# Fitting a minibinder to a glutathione S-transferase

How do you grip a surface that is already comfortable in water? Our site, on a glutathione S-transferase from Actinomycetes, spans strands, helices and loops, with greasy side chains scattered among polar and charged ones. Covering the greasy groups pays, but every polar group stripped of its water needs a new partner.

Here is the target: MHLCTTEEWDEALAAGERRPPSLSEAGFVHLSAPGQVHLPANRLYAGRCDMLLLWCDPDALGAEILWEPGVPGDPEAMRFPHLYGPLPAAAVTEVTSYAPGDDGRFPPIAQSST

And here is our starting design, a 77-residue minibinder: SPRLYNYAEALLEVLRLMRERGVSEGEIKRKRLILYEEAQKYVRRAWAAAGIPRGERGVVYFTLADIRRILERVLAQ

Computed backbone of the complex, before any changes:
């Protein structure tokens, strides 16, 4: 899945693809499995209430996916899918709201077991 | 046979129909999360009807009738 704001997704729909700053800066789009998405959400978007989860069909993403450490300094065992190309809007199969829980933290998403 | 829309195409068509009815860009922006909630309800019902197991995800298609239903529910909120 891909984490972005409501406004970022609106732009991606209009353009047909999402090209976040990471694509130009590092060469890839950040993705996450459901069980790990709360980690970047809490690190990068603490307190935001306008976040979306973009659920993706991996067969429709169209570019190479490498499982790599999410940021410099992350443990080698902690790997995230990195998409080495823009995220096509047509690869998104569902959009869901994602907000902090009562404790102020983004909760884990329970679909990592499949 | 009716045309089928994927998820992104369905969202774009709902947005296009809102603009066709003269809904302002400011109002469309305010209704964005409502649109995603209504589309999610459709997707969840479609998965249940297709017998997709909990924890799995399937590709869902929309007809124009589905899109119009989502549009009316969004405009009513």
């Amino acid at each position: 899945m891909h984490l972005c704001t409501t406004e970022e997704w609106d732009e991606a729909l209009a353009a047909g693809e999402r090209r976040p700053p990471s694509l130009s800066e590092a060469g890839f789009v950040h993705l996450s499995a459901p069980g790990q998405v709360h980690l970047p959400a809490n690190r990068l978007y603490a307190g935001r209430c306008d976040m979306l989860l973009l659920w993706c069909d991996p067969d429709a993403l169209g570019a190479e996916i490498l499982w790599e450490p999410g940021v410099p300094g992350d443990p080698e065992a902690m790997r995230f899918p990195h998409l080495y190309g823009p995220l096509p809007a047509a690869a998104v199969t569902e959009v869901t709201s994602y907000a902090p829980g009562d404790d102020g933290r983004f909760p884990p998403i329970a679909q990592s077991s499949t | 046979s009716p045309r089928l829309y994927n998820y992104a195409e369905a969202l774009l068509e709902v947005l296009r129909l809102m603009r066709e009815r003269g809904v302002s860009e400011g109002e469309i922006k305010r209704k964005r999360l409502i649109l995603y909630e209504e589309a999610q309800k459709y997707v969840r019902r479609a998965w249940a009807a297709a017998g997709i197991p909990r924890g799995e995800r399937g590709v869902v298609y929309f007809t124009l009738a589905d899109i119009r239903r989502i549009l009316e529910r969004v405009l009513a909120q």

Every structure you meet here is computed, and each edit's effect is inferred from a predicted interface rather than measured. We compare each mutant with the working design, the best sequence so far. At the outset that is the starting design, which cannot be placed on the target with any certainty.

## The binder's first helix

Here's what Y7N does to this binder: it lowers predicted affinity. An aromatic ring in the first helix gives way to a small amide. Neither version docks reliably, so I have no lost contact to point to.

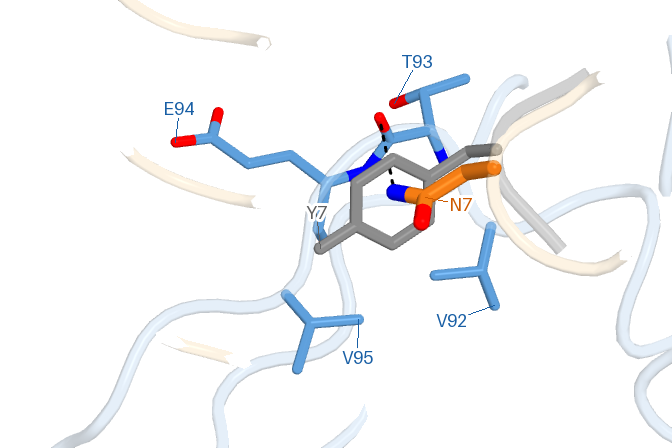
Binder edit Y7N beside target V92, T93, E94 and V95, with the old side chain gray, the new one orange and target residues blue. Each close-up shows one of several predicted models, with close polar atoms joined by dashes; only those that persist from model to model count as bonds in the text.

Y7R: a worse binder, by prediction. The same position now carries a long, positively charged side chain. The placement is still uncertain, so contacts cannot explain the drop, and we keep tyrosine.

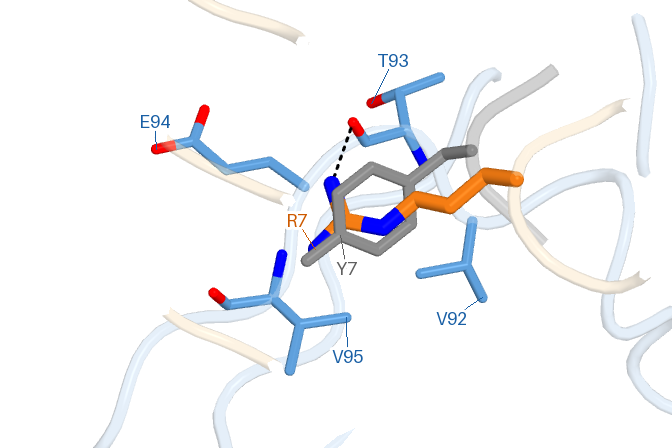
Binder edit Y7R with target residues V92 through V95.

The L15E mutant is built from the same working design, and it is modelled as the weaker binder. Putting a carboxylate in place of leucine may disturb hydrophobic packing along the first helix, but without a dependable complex that remains a guess.

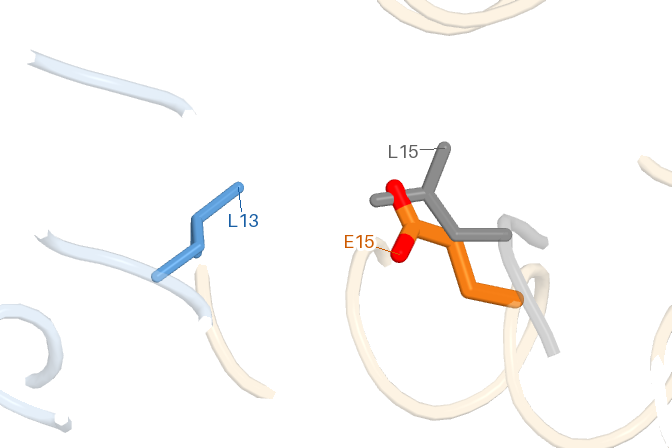
Binder edit L15E near target L13.

## The loop and the start of the first helix

G58R appears to improve predicted binding greatly. Glycine offers no side chain at this loop position. With arginine there, the binder settles into a well-defined placement, and R58 forms salt bridges with target D57 and D59. Its guanidinium group spreads positive charge over several hydrogen-bond donors, which plausibly suits neighboring carboxylates and anchors the loop. We carry G58R forward.

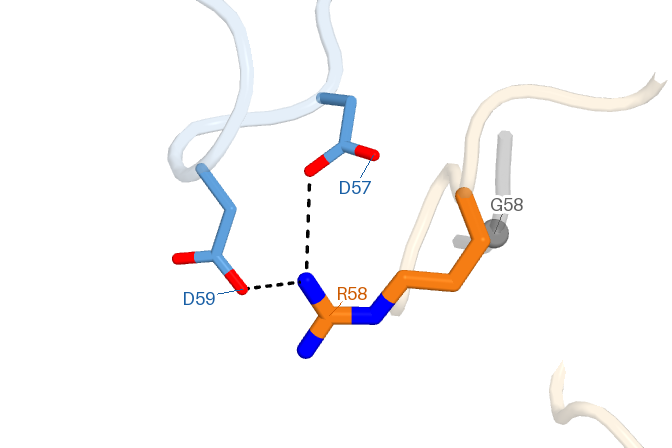
Binder edit G58R with target D57 and D59, the old binder laid onto the new pose.

Here's what A8I does: it sharply lowers predicted affinity. Binder A8, in the first helix, rests against target A89, whereas the isoleucine mutant has no reliable placement. Alanine against alanine allows a very close approach, and a branched side chain probably pushes the surfaces apart. Alanine stays.

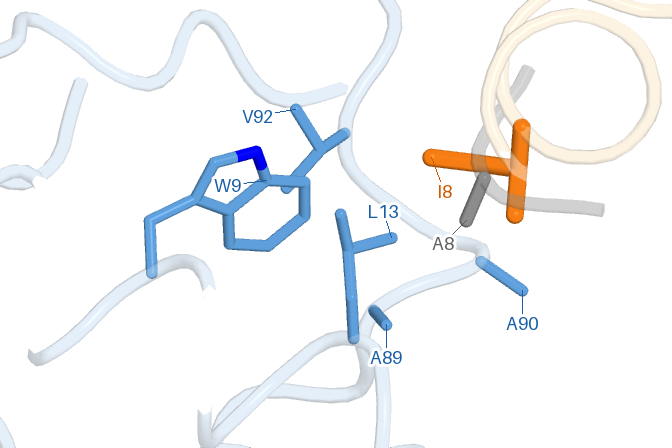
Binder edit A8I among target W9, L13, A89, A90 and V92.

Y7V: a better binder, the prediction says. Binder Y7 lies across target V92, T93, E94 and V95 and hydrogen-bonds to the V95 backbone. Valine touches only T93. Elsewhere, binder W47 comes to rest against target E94, while binder R57 loses a backbone hydrogen bond to target T93.

So a smaller footprint can come out ahead. Perhaps a compact aliphatic group keeps this spot nonpolar while letting the rest of the binder seat better. Y7V joins the working design.

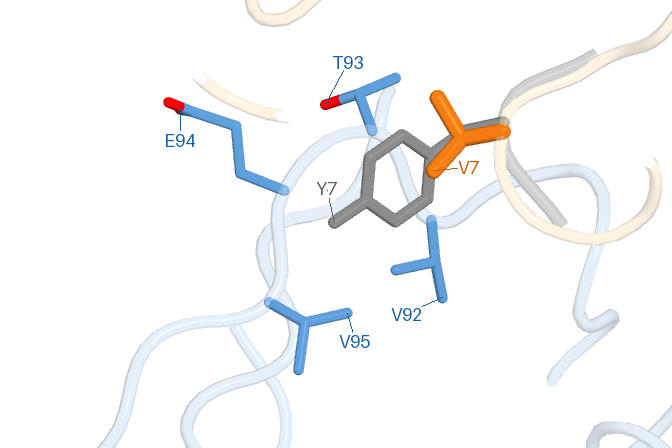
Binder edit Y7V alongside target V92, T93, E94 and V95.

## Around target E94

The R57W mutant is built from that working design, and it is predicted to be much the weaker binder. In the binder's loop, R57 leans on target W55, forms a salt bridge with target E94, and shares a backbone-to-backbone hydrogen bond with target D57. Tryptophan keeps the W55 contact and gains a backbone hydrogen bond to target T93, but gives up the links to E94 and D57. Aromatic packing seems a poor substitute for them, and we keep arginine.

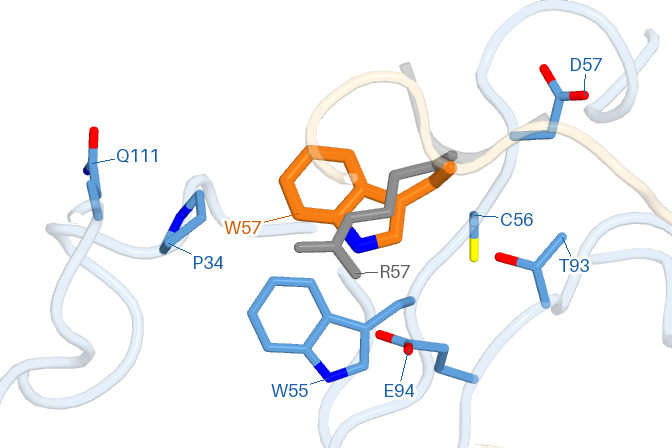
Binder edit R57W with surrounding target residues, including W55, D57, T93 and E94.

Q40H appears to impair modelled binding severely. Binder Q40, in the second helix, both presses against target E94 and hydrogen-bonds to it. Histidine stays in contact but loses the bond. Its rigid ring may be unable to aim a donor as an amide can, and the edit is set aside.

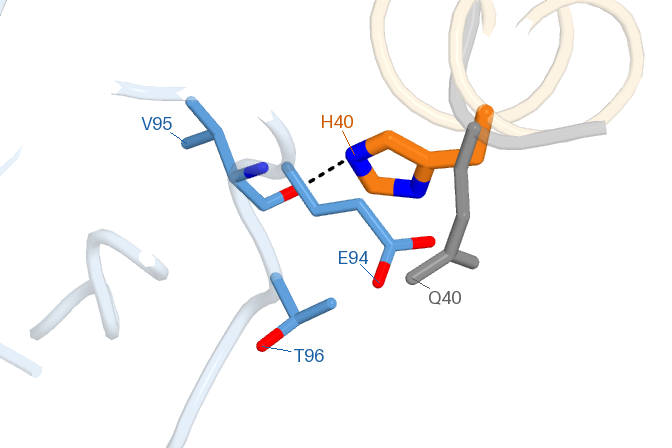
Binder edit Q40H facing target E94, V95 and T96.

## Target L13 and the aspartates

Here's what L12W does: it lowers expected affinity. Binder L12, in the first helix, meets target L13. Tryptophan reaches target A14 as well, but binder L33 loses touch with target S97, and binder V59 with target T93. I read this as a bulky ring tilting the binder, gaining contact locally at the expense of packing elsewhere. Leucine stays.

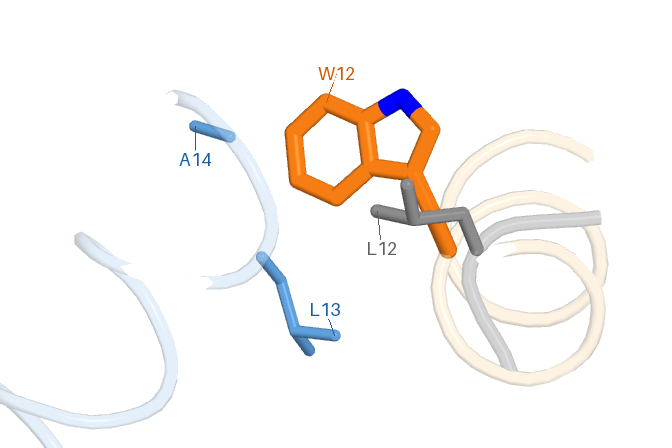
Binder edit L12W next to target L13 and A14.

R58D: a far worse binder, as computed. The loop arginine that pairs with target D57 and D59 becomes a short acid, and the complex no longer has a trustworthy arrangement. Like charges presumably repel here. With glycine and aspartate both far behind arginine, a long, positive side chain looks important, and we retain it.

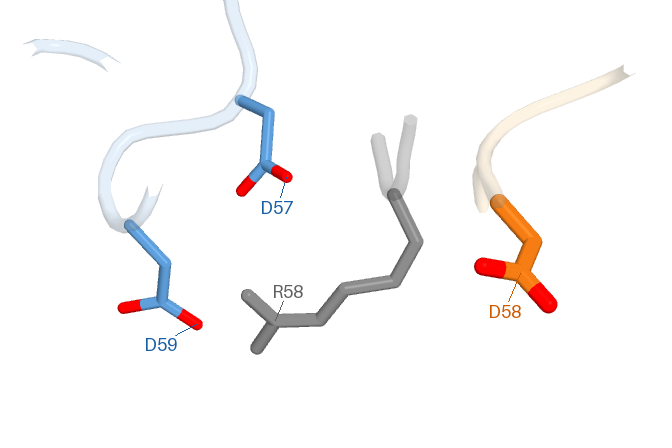
Binder edit R58D with target D57 and D59.

## The second helix and the target strand

The V43I mutant, built from the working design, is predicted to bind far more weakly. Binder V43 only grazes target T93, and so does isoleucine. The differences lie elsewhere: binder V7, L33 and Y36 lose their packing against target T93, S97 and L52, respectively. In exchange, binder L11 meets target L13, binder R32 meets target D10, and binder R54 forms a salt bridge with target E94. One extra carbon seems enough to shift the whole interface.

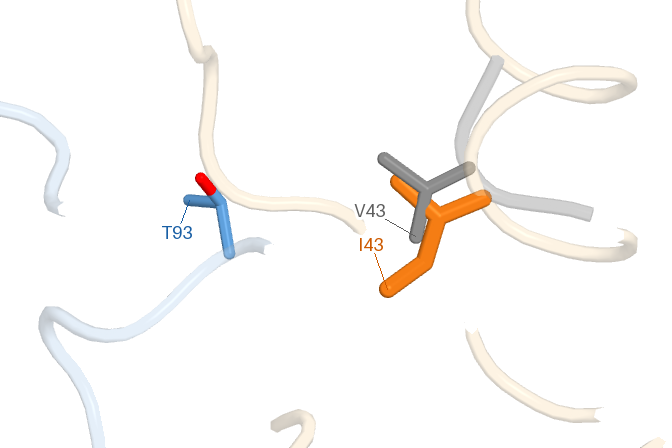
Binder edit V43I near target T93.

V43L appears to impair predicted binding heavily too. Valine's light contact with target T93 gives way to a complex too uncertain to interpret. Since both larger side chains fare badly, I suspect a tight space, possibly within the binder itself, though the target contacts cannot establish that. We keep valine.

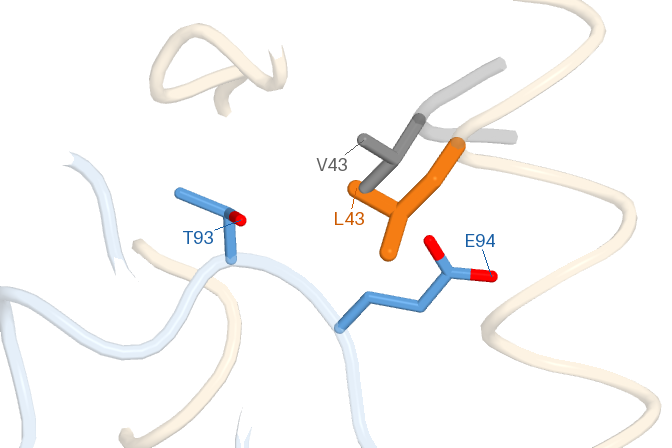
Binder edit V43L near target T93 and E94.

Here's what Q40N does: it raises predicted affinity. The amide survives, on a side chain one carbon shorter. Asparagine still sits against target E94, but trades glutamine's hydrogen bond to that residue for a bond to the backbone of target V95. Binder W47 also gains contact with target T93, and binder R54 pairs with target E94.

The shorter amide may draw the helix closer while satisfying a backbone polar group, something histidine does not do. We carry Q40N forward.

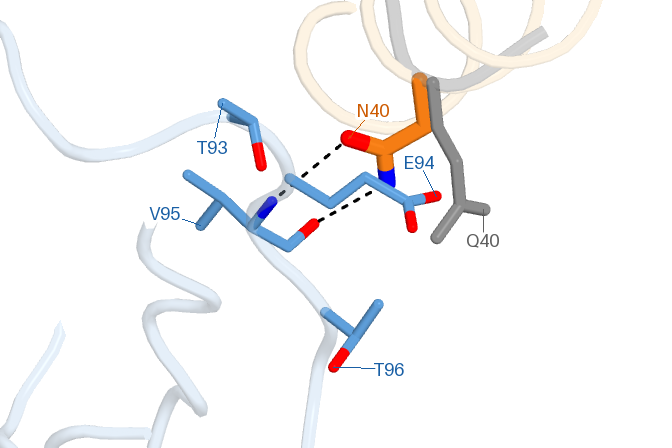
Binder edit Q40N along target T93, E94, V95 and T96.

## The binder's loop and first helix

R54P: essentially no change in predicted binding. This loop arginine gives up its salt bridge with target E94, and proline merely brushes target T114. Binder R44 and R57 also pair with E94 in the working design, which may make R54 dispensable. The edit is not adopted.

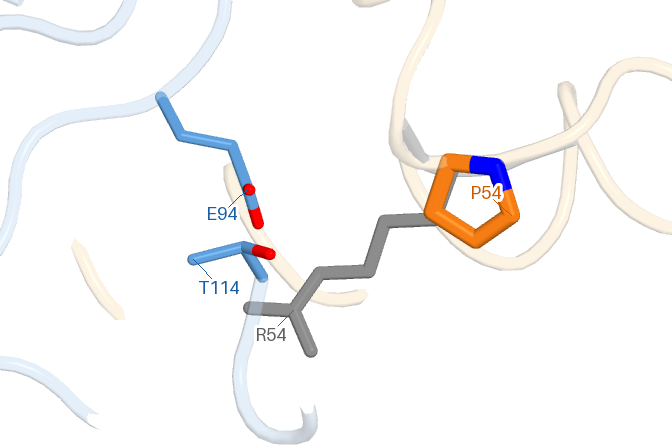
Binder edit R54P with target E94 and T114.

The E56L mutant is built from the working design, and it is modelled as neither clearly stronger nor weaker. Glutamate and leucine alike only skim target D57 and P58. This loop position probably sits too far out for its charge to matter, and glutamate stays.

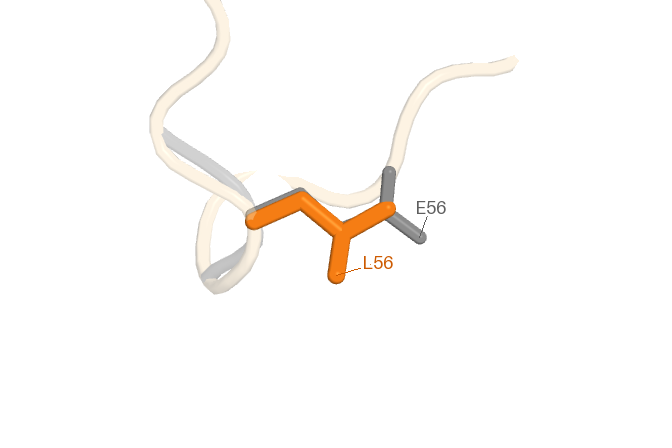
Binder edit E56L, with no target residue close enough to be drawn.

V7L appears to have little effect on predicted binding. In the first helix, valine touches target T93, while leucine spreads over V92, T93 and E94. The broader contact brings no evident benefit, suggesting that either aliphatic side chain serves here. We stay with valine.

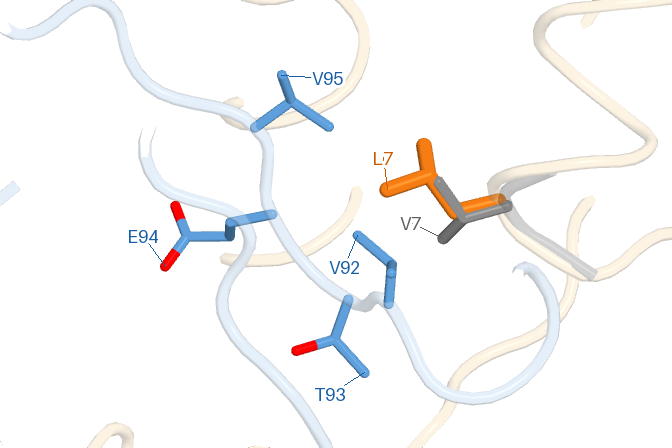
Binder edit V7L beside target V92 through V95.

## The whole interface

The best design of the series is Y7V+Q40N+G58R. It is predicted to bind far better than the start, and its interface is modelled with confidence.

Here is its sequence: SPRLYNVAEALLEVLRLMRERGVSEGEIKRKRLILYEEANKYVRRAWAAAGIPRGERRVVYFTLADIRRILERVLAQ

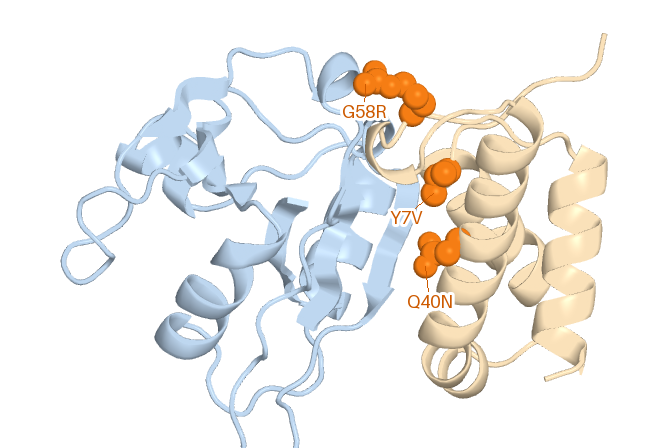
The whole final complex, with the target pale blue, the binder pale orange and side chains that differ from the start as orange spheres.

So what does this target want? The predictions favor arginines in the binder's loop: R58 between target D57 and D59, and R57 against target W55 and E94. Along the target strand, they favor a short amide at binder position 40 that reaches the V95 backbone, and an aliphatic residue, valine or leucine, at binder position 7. Binder R32, Y36, R44 and W47 add salt bridges and aromatic packing, although no mutant tests them.

The predictions disfavor an acid or glycine at binder position 58, tryptophan at 57 and histidine at 40. With less structural support, they also disfavor asparagine or arginine at 7 and glutamate at 15. Positions 54 and 56 tolerate the edits tried. Binder A8, L12 and V43 are best kept at their present size, because every enlargement tried there weakens predicted binding.